# Changes to a minibinder against the toxin RelE

The target is RelE, the toxin of a bacterial addiction module. Its binding site combines a helical surface bearing tyrosines and small nonpolar residues with neighbouring loops and a strand that carry several arginines and lysines.

Target sequence: MHPIYFYRDKDGNRPIAAYIAELTAKKDKDSRIKLNKIRDYIKALSEYGTRVGEPYIKHLNGDIWELRPLRDRILFAAWYQGGFVLLHQFIKKTQKTPAREIERAQKNLADLIERGVTYESE

Starting binder, 77 residues: MSEEEKKELNRLLLMMYKDRAIEIIEDYEGGIEFSEEDLKEIAKRLSDALAKGNYDPETRKEVERLIEKIIEILRSR

Here is the predicted structure of the unmutated complex.
């Protein structure tokens, strides 16, 4: 089992967790489908890590991996104690992940490291 | 890995390859650039997962239609 963490910025905002909460609140069919798939893919990441590989994840660049629930993309990286941190979410519009999305995930990862964020039951 | 764990993993893989197939077929139909290598891999993985599991007739038919659609796309190239 791999712990799953959510990026949080210096103000305590957690953009991916907020996105999931937004989908939960909407109650429409499309939001429920997106929510269920995101949950399934995160669960698969927690259970199997990167061992299963494609199709549900893809390694992009350096430390950044991509989780692929339907058209949602969730960029993540390995974290301490065999965990993963979810860094950035976007909606796929092209086959290749745009460089700007990878750069956002890298920036968020660097931000966590620079601030010395820990996710243990601190 | 236990037999129950293998069955669950196969079901998960089938679900995820179905998702990927639908996405890429939609990209093709929308005129978006697609990966022939990904289509070939998806068709193979769907066939493998279908052969390894016991799925209801509706699921089998849906997966077989996806595989056939992928083959049709690949042959049209």
């Amino acid at each position: 089992m791999h712990p799953i963490y959510f990026y949080r910025d210096k103000d305590g905002n957690r953009p991916i967790a907020a996105y999931i909460a937004e989908l939960t609140a909407k109650k429409d069919k499309d939001s429920r489908i997106k929510l269920n798939k995101i949950r399934d893919y995160i669960k698969a990441l927690s259970e199997y890590g990167t061992r299963v590989g494609e199709p549900y994840i893809k390694h992009l660049n350096g430390d950044i991996w991509e989780l692929r629930p339907l058209r949602d993309r969730i960029l993540f990286a390995a974290w301490y104690q065999g965990g993963f941190v979810l860094l950035h979410q976007f909606i796929k519009k092209t086959q290749k992940t745009p460089a700007r999305e990878i750069e956002r995930a890298q920036k968020n990862l660097a931000d966590l490291i620079e601030r010395g964020v820990t996710y243990e039951s601190e | 890995m236990s037999e129950e764990e293998k069955k669950e993993l196969n079901r998960l893989l089938l679900m995820m390859y179905k998702d990927r197939a639908i996405e890429i077929i939609e990209d093709y139909e929308g005129g978006i650039e697609f990966s022939e290598e990904d289509l070939k891999e998806i068709a193979k993985r769907l066939s493998d997962a279908l052969a390894k599991g016991n799925y209801d007739p509706e699921t089998r038919k849906e997966v077989e239609r996806l595989i056939e659609k992928i083959i049709e796309i690949l042959r049209s190239r």

All structures and binding effects here are computed, so they are plausible estimates and not measurements.

The binder lays its first helix across the site. Each design is compared with the incumbent, the best binder up to that point, and every change is made to the binder.

## Design 1: M16R/E23R

In helix 1, M16 rests against target Y41 and Y56. E23 forms salt bridges with target R73 and K92 and a backbone hydrogen bond with R71. Following M16R/E23R, the complex is predicted to be far less stable.

The variant cannot be placed reliably on the target. R23 probably repels the basic residues that glutamate attracted, while R16 may crowd the tyrosines, but their shares of the loss are unknown.

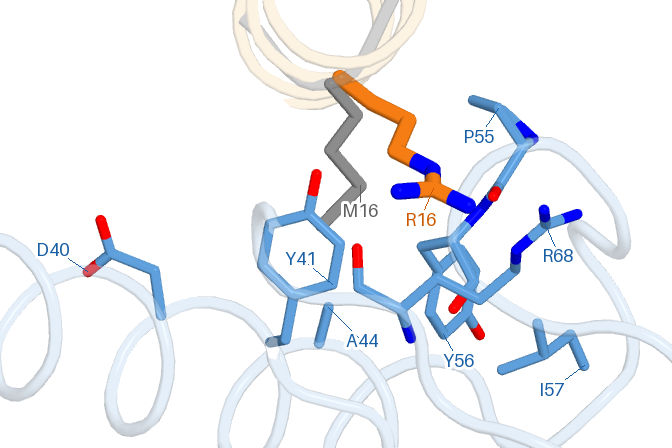
M16R is laid onto the earlier pose, with the old side chain gray, the new one orange and target residues, including Y41 and Y56, blue. Here and below, any dashes link polar atoms that lie close in one sampled model; a bond that most other predictions lack is treated as absent in the text.

## Design 2: E23K/E33A

Lysine replaces E23, the partner of target R73 and K92, and alanine replaces E33, a loop residue that grazes target Q95. If E23K/E33A is applied, predicted binding goes down sharply.

No dependable binding geometry emerges. Since E33 contributes little contact, the charge reversal at position 23 is the likelier cause.

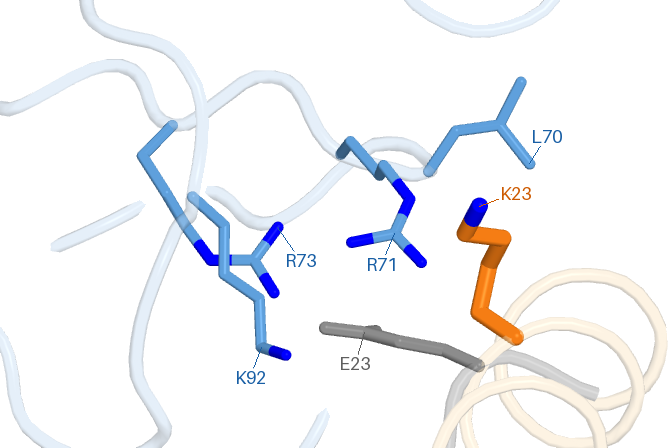
E23K is shown with target L70, R71, R73 and K92.

## Design 3: L9A/D19E

Early in helix 1, L9 leans on target Y48. Further along, D19 lies against target K37 and L70, forming a salt bridge to K37 and a hydrogen bond to Y41. Introduced into the incumbent, L9A/D19E produces a large loss in computed binding.

The variant's placement is uncertain. Alanine offers less nonpolar surface, and glutamate's extra methylene may push the carboxylate past its partners. Either could account for the result.

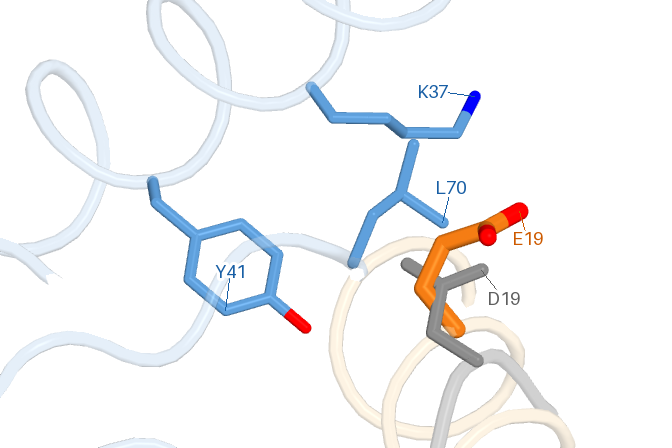
D19E appears beside target K37, Y41 and L70.

## Design 4: D27H

D27, late in helix 1, forms salt bridges with target R71 and K92 and a hydrogen bond with Q95. D27H probably leaves the binder holding the target far less tightly, according to the prediction.

The new contacts cannot be assigned with confidence. Histidine is bulkier and mostly neutral, which suggests that these basic target loops need a negative charge opposite them.

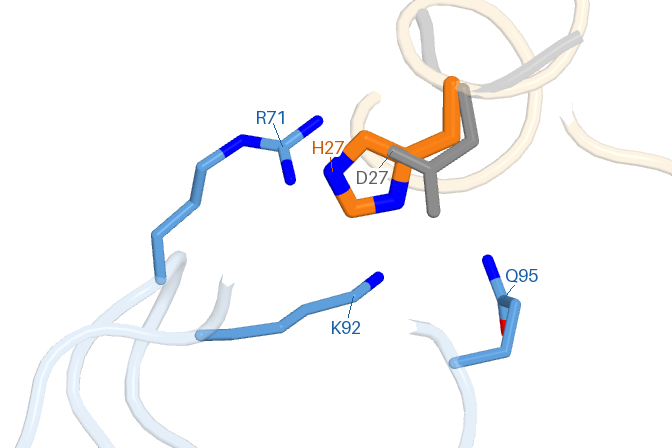
D27H is overlaid on the earlier pose near target R71, K92 and Q95.

## Design 5: L12F/E26D

On helix 1, L12 sits against target A44 and Y48, and E26 makes a salt bridge to target R71. L12F/E26D renders the binder less potent in modelled binding.

F12 keeps the same packing partners, whereas D26 only brushes target R71. The shorter acid's lost salt bridge is a plausible cause, though a poorer fit of the ring cannot be excluded.

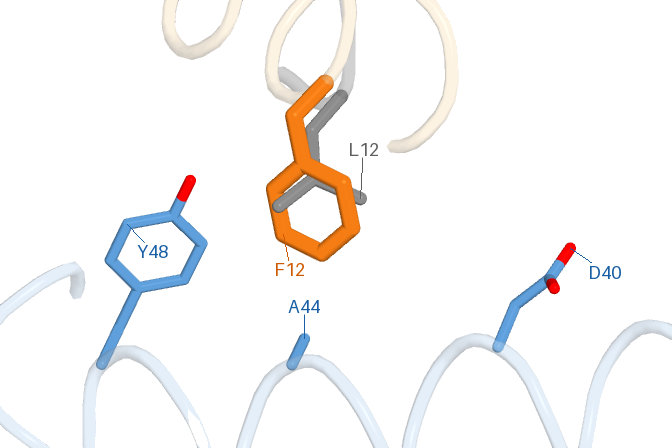
L12F is drawn with target D40, A44 and Y48.

## Design 6: L12I/D19Q

This design alters L12, which contacts target A44 and Y48, and D19, which engages target K37, Y41 and L70. Following L12I/D19Q, the modelled complex is much less stable.

There is no trustworthy structure to inspect. Neutral glutamine cannot make the salt bridge to target K37, and isoleucine, which branches next to the backbone, may pack less well than leucine.

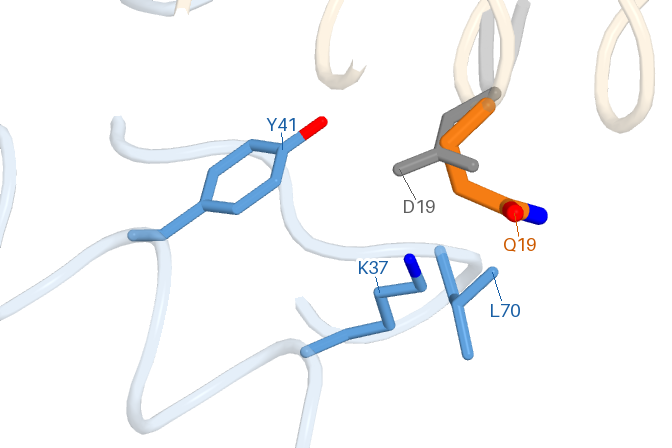
D19Q is shown among target K37, Y41 and L70.

## Design 7: E23L/D27N

Between them, binder E23 and D27 pair with target R71, R73 and K92. If E23L/D27N is applied, binding is expected to fall steeply.

The binder finds no convincing position. Neither new residue is positive, so merely removing these two negative charges appears enough to undo the interface.

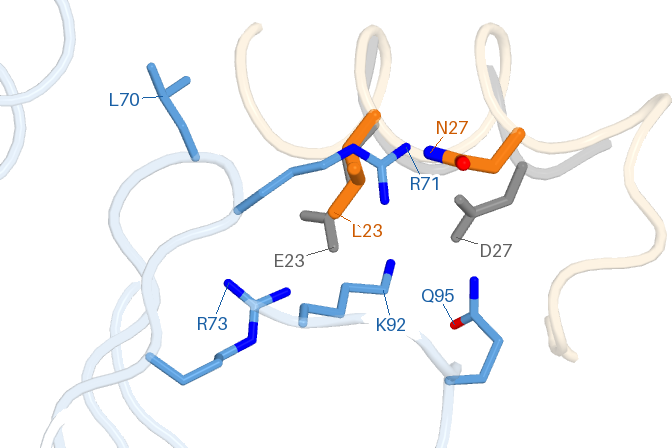
E23L/D27N is laid onto the earlier pose beside target R71, R73 and K92.

## Design 8: M16G/D38E

M16 lies against target Y41 and Y56, while D38, in helix 2, has no lasting contact with the target. Introduced into the incumbent, still the starting binder, M16G/D38E produces a gain in predicted binding. Both changes are carried forward.

G16 only skims target Y41, P55 and Y56, and E38 remains without a steady partner. Binder L12 gains packing and a backbone hydrogen bond with target Y56 but loses contact with A44, and binder D27 loses its hydrogen bond to target Q95. Glycine usually costs helix stability, yet removing the side chain may let the helix settle closer to the target's Y56 loop. A contribution from D38E remains possible.

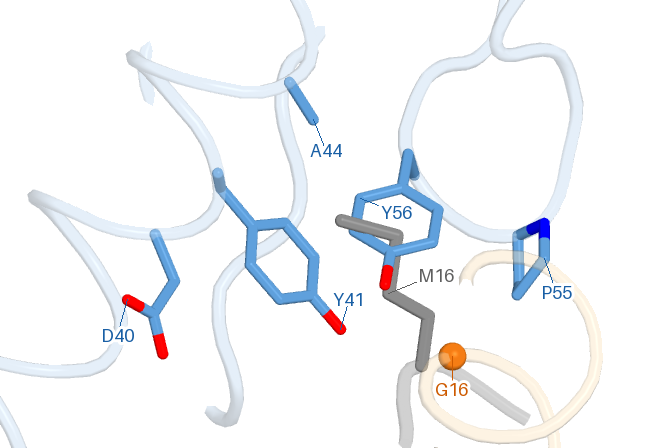
M16G appears with target Y41, P55 and Y56.

## Design 9: D19F

Phenylalanine replaces D19, whose carboxylate links target K37 and Y41 beside L70. By the prediction, D19F probably leaves the binder far more loosely bound.

No reliable pose results. The ring might suit target L70, but it can make neither the salt bridge nor the hydrogen bond, and it may be too large for the space.

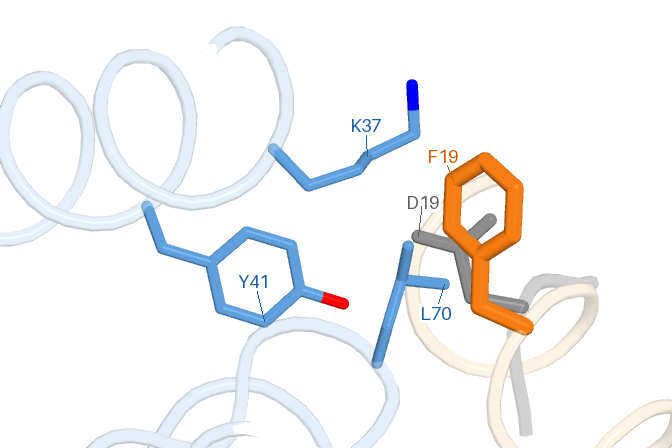
D19F is drawn next to target K37, Y41 and L70.

## Design 10: L9F/F34E

L9 touches target Y48, and F34, in a binder loop, rests on target Q95. L9F/F34E is predicted to render the binder more potent at binding the target, and this design becomes the incumbent.

F9 reaches both Y48 and V52 on the target, while E34 hardly meets Q95. Binder G16 gains a backbone hydrogen bond to target Y56, and binder R20 now packs against target P55 and hydrogen-bonds to its backbone. The larger ring plausibly covers more nonpolar surface, and an added acid may suit the basic loops nearby. The two effects cannot be separated.

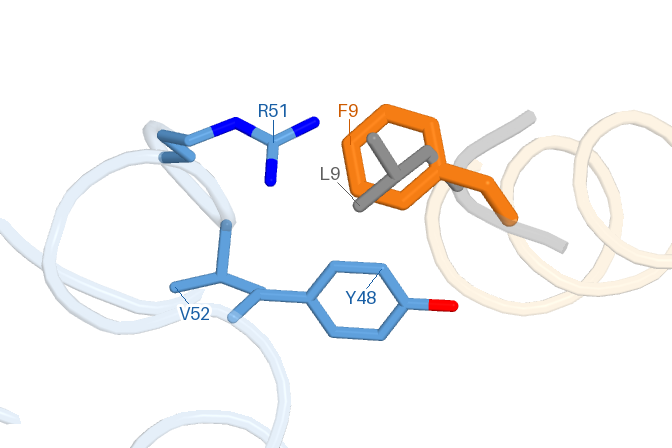
L9F is shown with target Y48, R51 and V52.

## Design 11: R20K/E23D

R20, in helix 1, lies against target P55 and R68 and hydrogen-bonds to their backbones, despite the nearby positive charges of target R68 and R73. E23 pairs with target R73 and K92. Following R20K/E23D, the computed complex is less stable.

K20 retains only the packing against target P55. D23 keeps both salt bridges and adds a salt bridge and backbone hydrogen bond with target R71. Binder E26 also gains packing with target R71, and binder E34 a hydrogen bond to target Q95. Since the acid stays well connected, losing arginine may be the costlier change, although neither is tested alone.

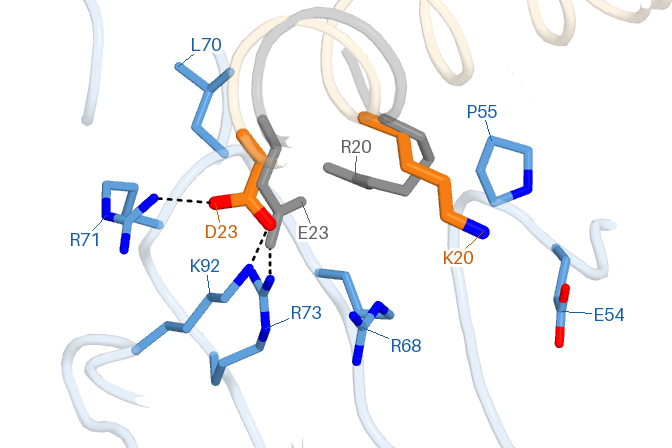
R20K/E23D appears with target P55, R68, R71, R73 and K92.

## Design 12: L12I/D27Y

In the incumbent, L12 contacts target A44, Y48 and Y56, with a backbone hydrogen bond to Y56. D27 pairs with target R71 and K92. If L12I/D27Y is applied, modelled binding goes down.

I12 keeps only its contacts with target Y56, and Y27 lies against target R71 and K92 without salt bridges. Binder R20 loses its hydrogen bonds to the target backbone, while binder E38 gains a salt bridge to target R68. Thinner packing at position 12 and the missing charge at 27 could both contribute.

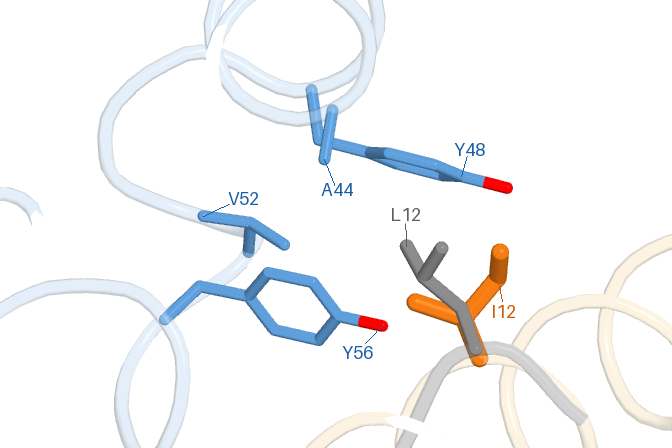
L12I is drawn with target A44, Y48, V52 and Y56.

## Design 13: K18M

K18 belongs to helix 1 but makes no sustained contact with the target. Introduced into the incumbent, K18M produces a gain in computed binding, and the change is kept.

M18 has no steady target contact either. Binder R20 loses its packing against target P55 and its hydrogen bonds to the target backbone, and now lies near target K92. These contacts do not explain the gain. Less positive charge near a basic site, or a steadier helix, might.

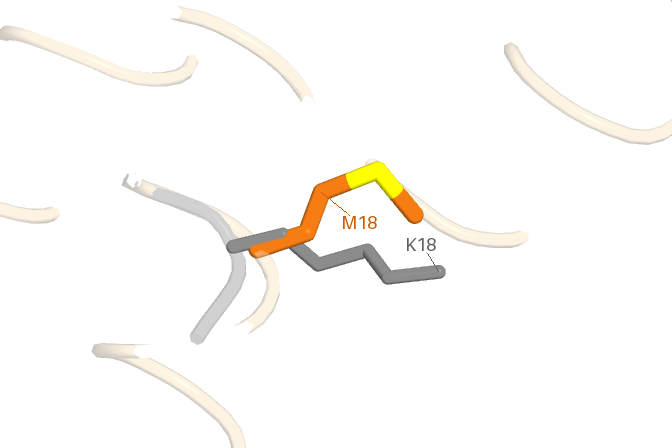
K18M is shown with no target residue close enough to draw.

## Design 14: E23K

E23 still forms salt bridges with target R73 and K92, and here it is changed alone. E23K probably leaves the binder attached much less tightly in the modelled complex.

No credible arrangement is found. The charge reversal suffices without the E33A of design 2, presumably because attraction becomes repulsion.

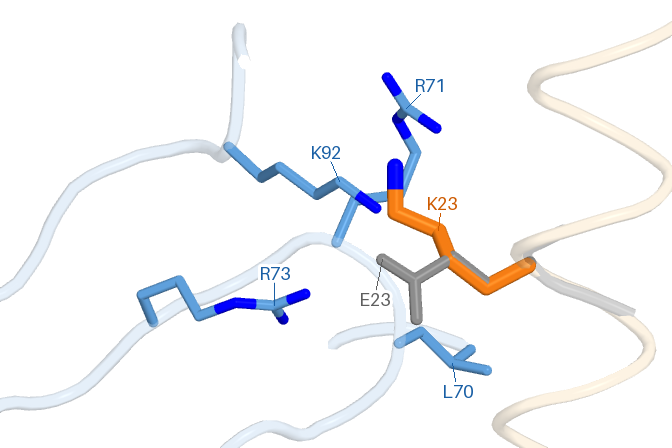
E23K is superimposed on the earlier pose with target R71, R73 and K92.

## Design 15: E23P/D27G

E23 and D27, a helical turn apart, share target K92 and pair with target R73 and R71 respectively. E23P/D27G renders the binder far less potent in predicted binding.

The binder shifts, and neither new residue keeps a steady hold on the target. Binder F9 trades target V52 for R51, and binder R20 regains target P55. Besides removing the salt bridges, proline and glycine probably destabilize this end of the helix.

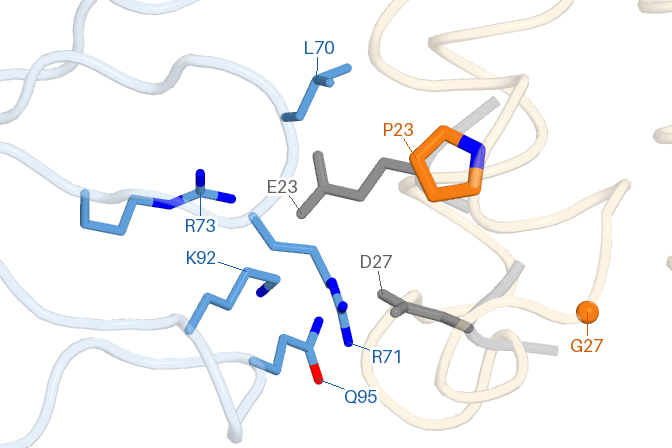
E23P/D27G appears beside target R71, R73, K92 and Q95.

## Design 16: F9V/L12W

F9 covers target Y48 and V52, next to where L12 meets target A44, Y48 and Y56. Following F9V/L12W, the complex is expected to be far less stable.

V9 has no lasting target contact, whereas W12 preserves leucine's partners and the backbone hydrogen bond. Valine seems too short to reach the patch, though tryptophan's bulk may carry its own cost.

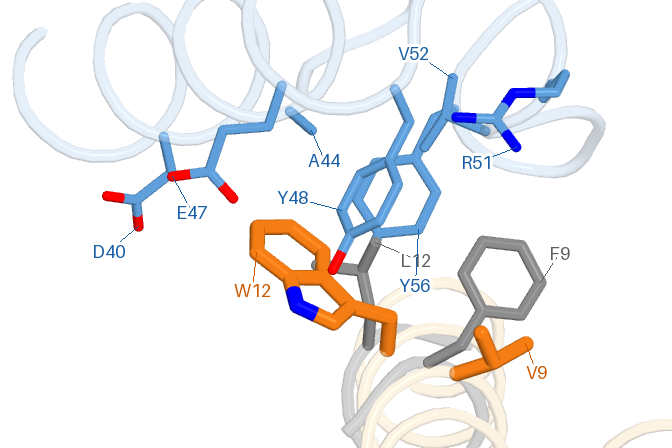
F9V/L12W is shown with target A44, Y48, V52 and Y56.

## Design 17: E8K

E8, early in helix 1, makes only glancing contact with target Y48. If E8K is applied, predicted binding stays about flat, and the incumbent is retained.

K8 forms a salt bridge with target E47. At the rim of an interface, such a pair probably earns little because water competes for both charges.

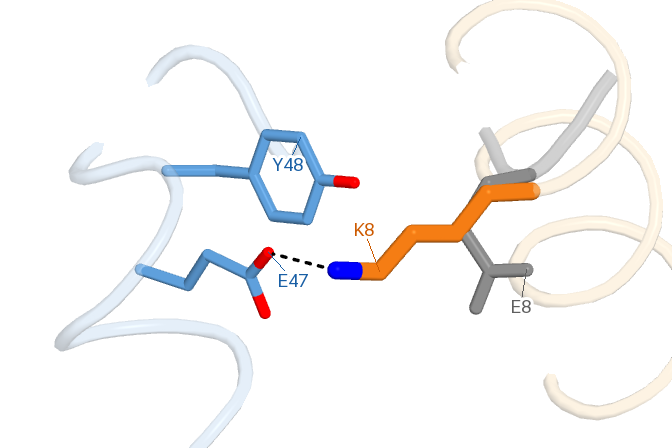
E8K is drawn beside target E47 and Y48.

## Design 18: R20N

In the incumbent, R20 sits close to the like charges of target R68 and K92. Introduced here, R20N produces a loss in modelled binding.

N20 rests against target P55 and removes the apparent repulsion, so the contacts do not account for the loss. Arginine may offer something that a single pose misses, such as the hydrogen bonds to the target backbone seen earlier.

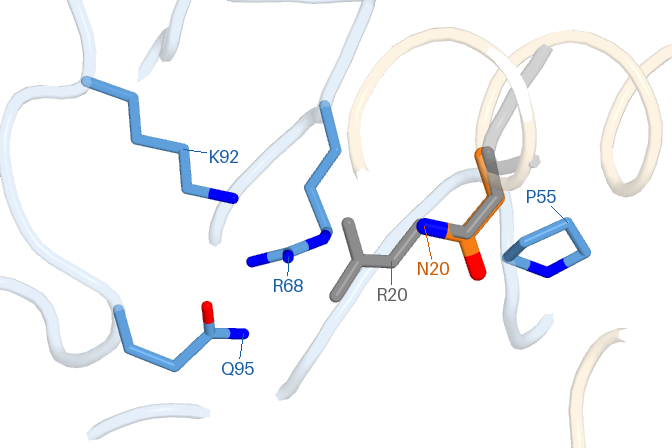
R20N appears with target P55, R68, K92 and Q95.

## Design 19: R20D

Aspartate replaces the same R20, reversing the charge next to target R68 and K92. R20D probably leaves the binder gripping the target far less tightly, going by the computation.

Its position on the target is unresolved, and simple charge matching would suggest the opposite outcome. Together with the lysine and asparagine variants, this hints that arginine's reach and guanidinium group matter more than the sign of the charge.

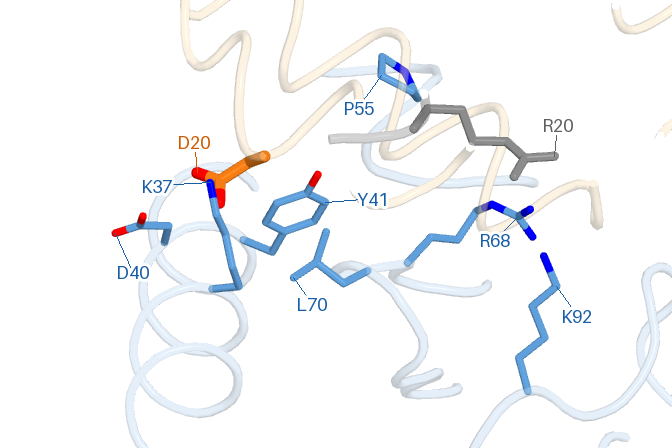
R20D is laid onto the earlier pose among target P55, R68, L70 and K92.

## The final binder: L9F/M16G/K18M/F34E/D38E

The best binder is design 13, which accumulates M16G/D38E, L9F/F34E and K18M. It is predicted to bind far better than the starting binder, and its interface is modelled with confidence.

Final sequence: MSEEEKKEFNRLLLMGYMDRAIEIIEDYEGGIEESEEELKEIAKRLSDALAKGNYDPETRKEVERLIEKIIEILRSR

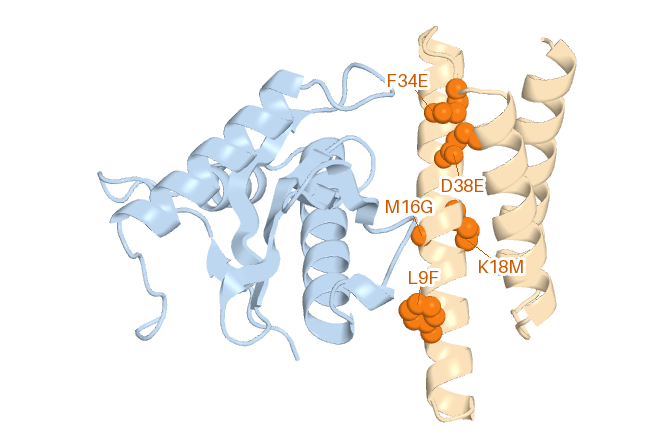
The final complex shows the target in pale blue and the binder in pale orange, with side chains that differ from the start as orange spheres.

## What RelE wants from a binder

The predictions favor a helix with a nonpolar stretch followed by an acidic one. In the first, phenylalanine at binder position 9 covers target Y48 and V52, leucine at 12 meets target A44, Y48 and Y56, and tyrosine at 17 rests on target P55. Glycine at 16 makes a backbone hydrogen bond with target Y56. Binder F9 and G16 each arrive with a second change, so their individual benefits are inferred.

In the acidic stretch, the predictions favor aspartate at 19 for target K37 and Y41, glutamate at 23 for target R73 and K92, and aspartate at 27 for target R71 and K92. They also prefer arginine at 20 despite its positive neighbours, and methionine over lysine at 18, outside the contact surface. Binder loop residues I32 and E33 complete the interface at target Q95.

The clearest things to avoid are neutralizing or reversing the acids at 19, 23 and 27 and putting a short polar or acidic residue at 20. On the weaker evidence of paired changes, the predictions also disfavor small side chains at 9, isoleucine or aromatic rings at 12, and acids of a different length at 19, 23 or 26.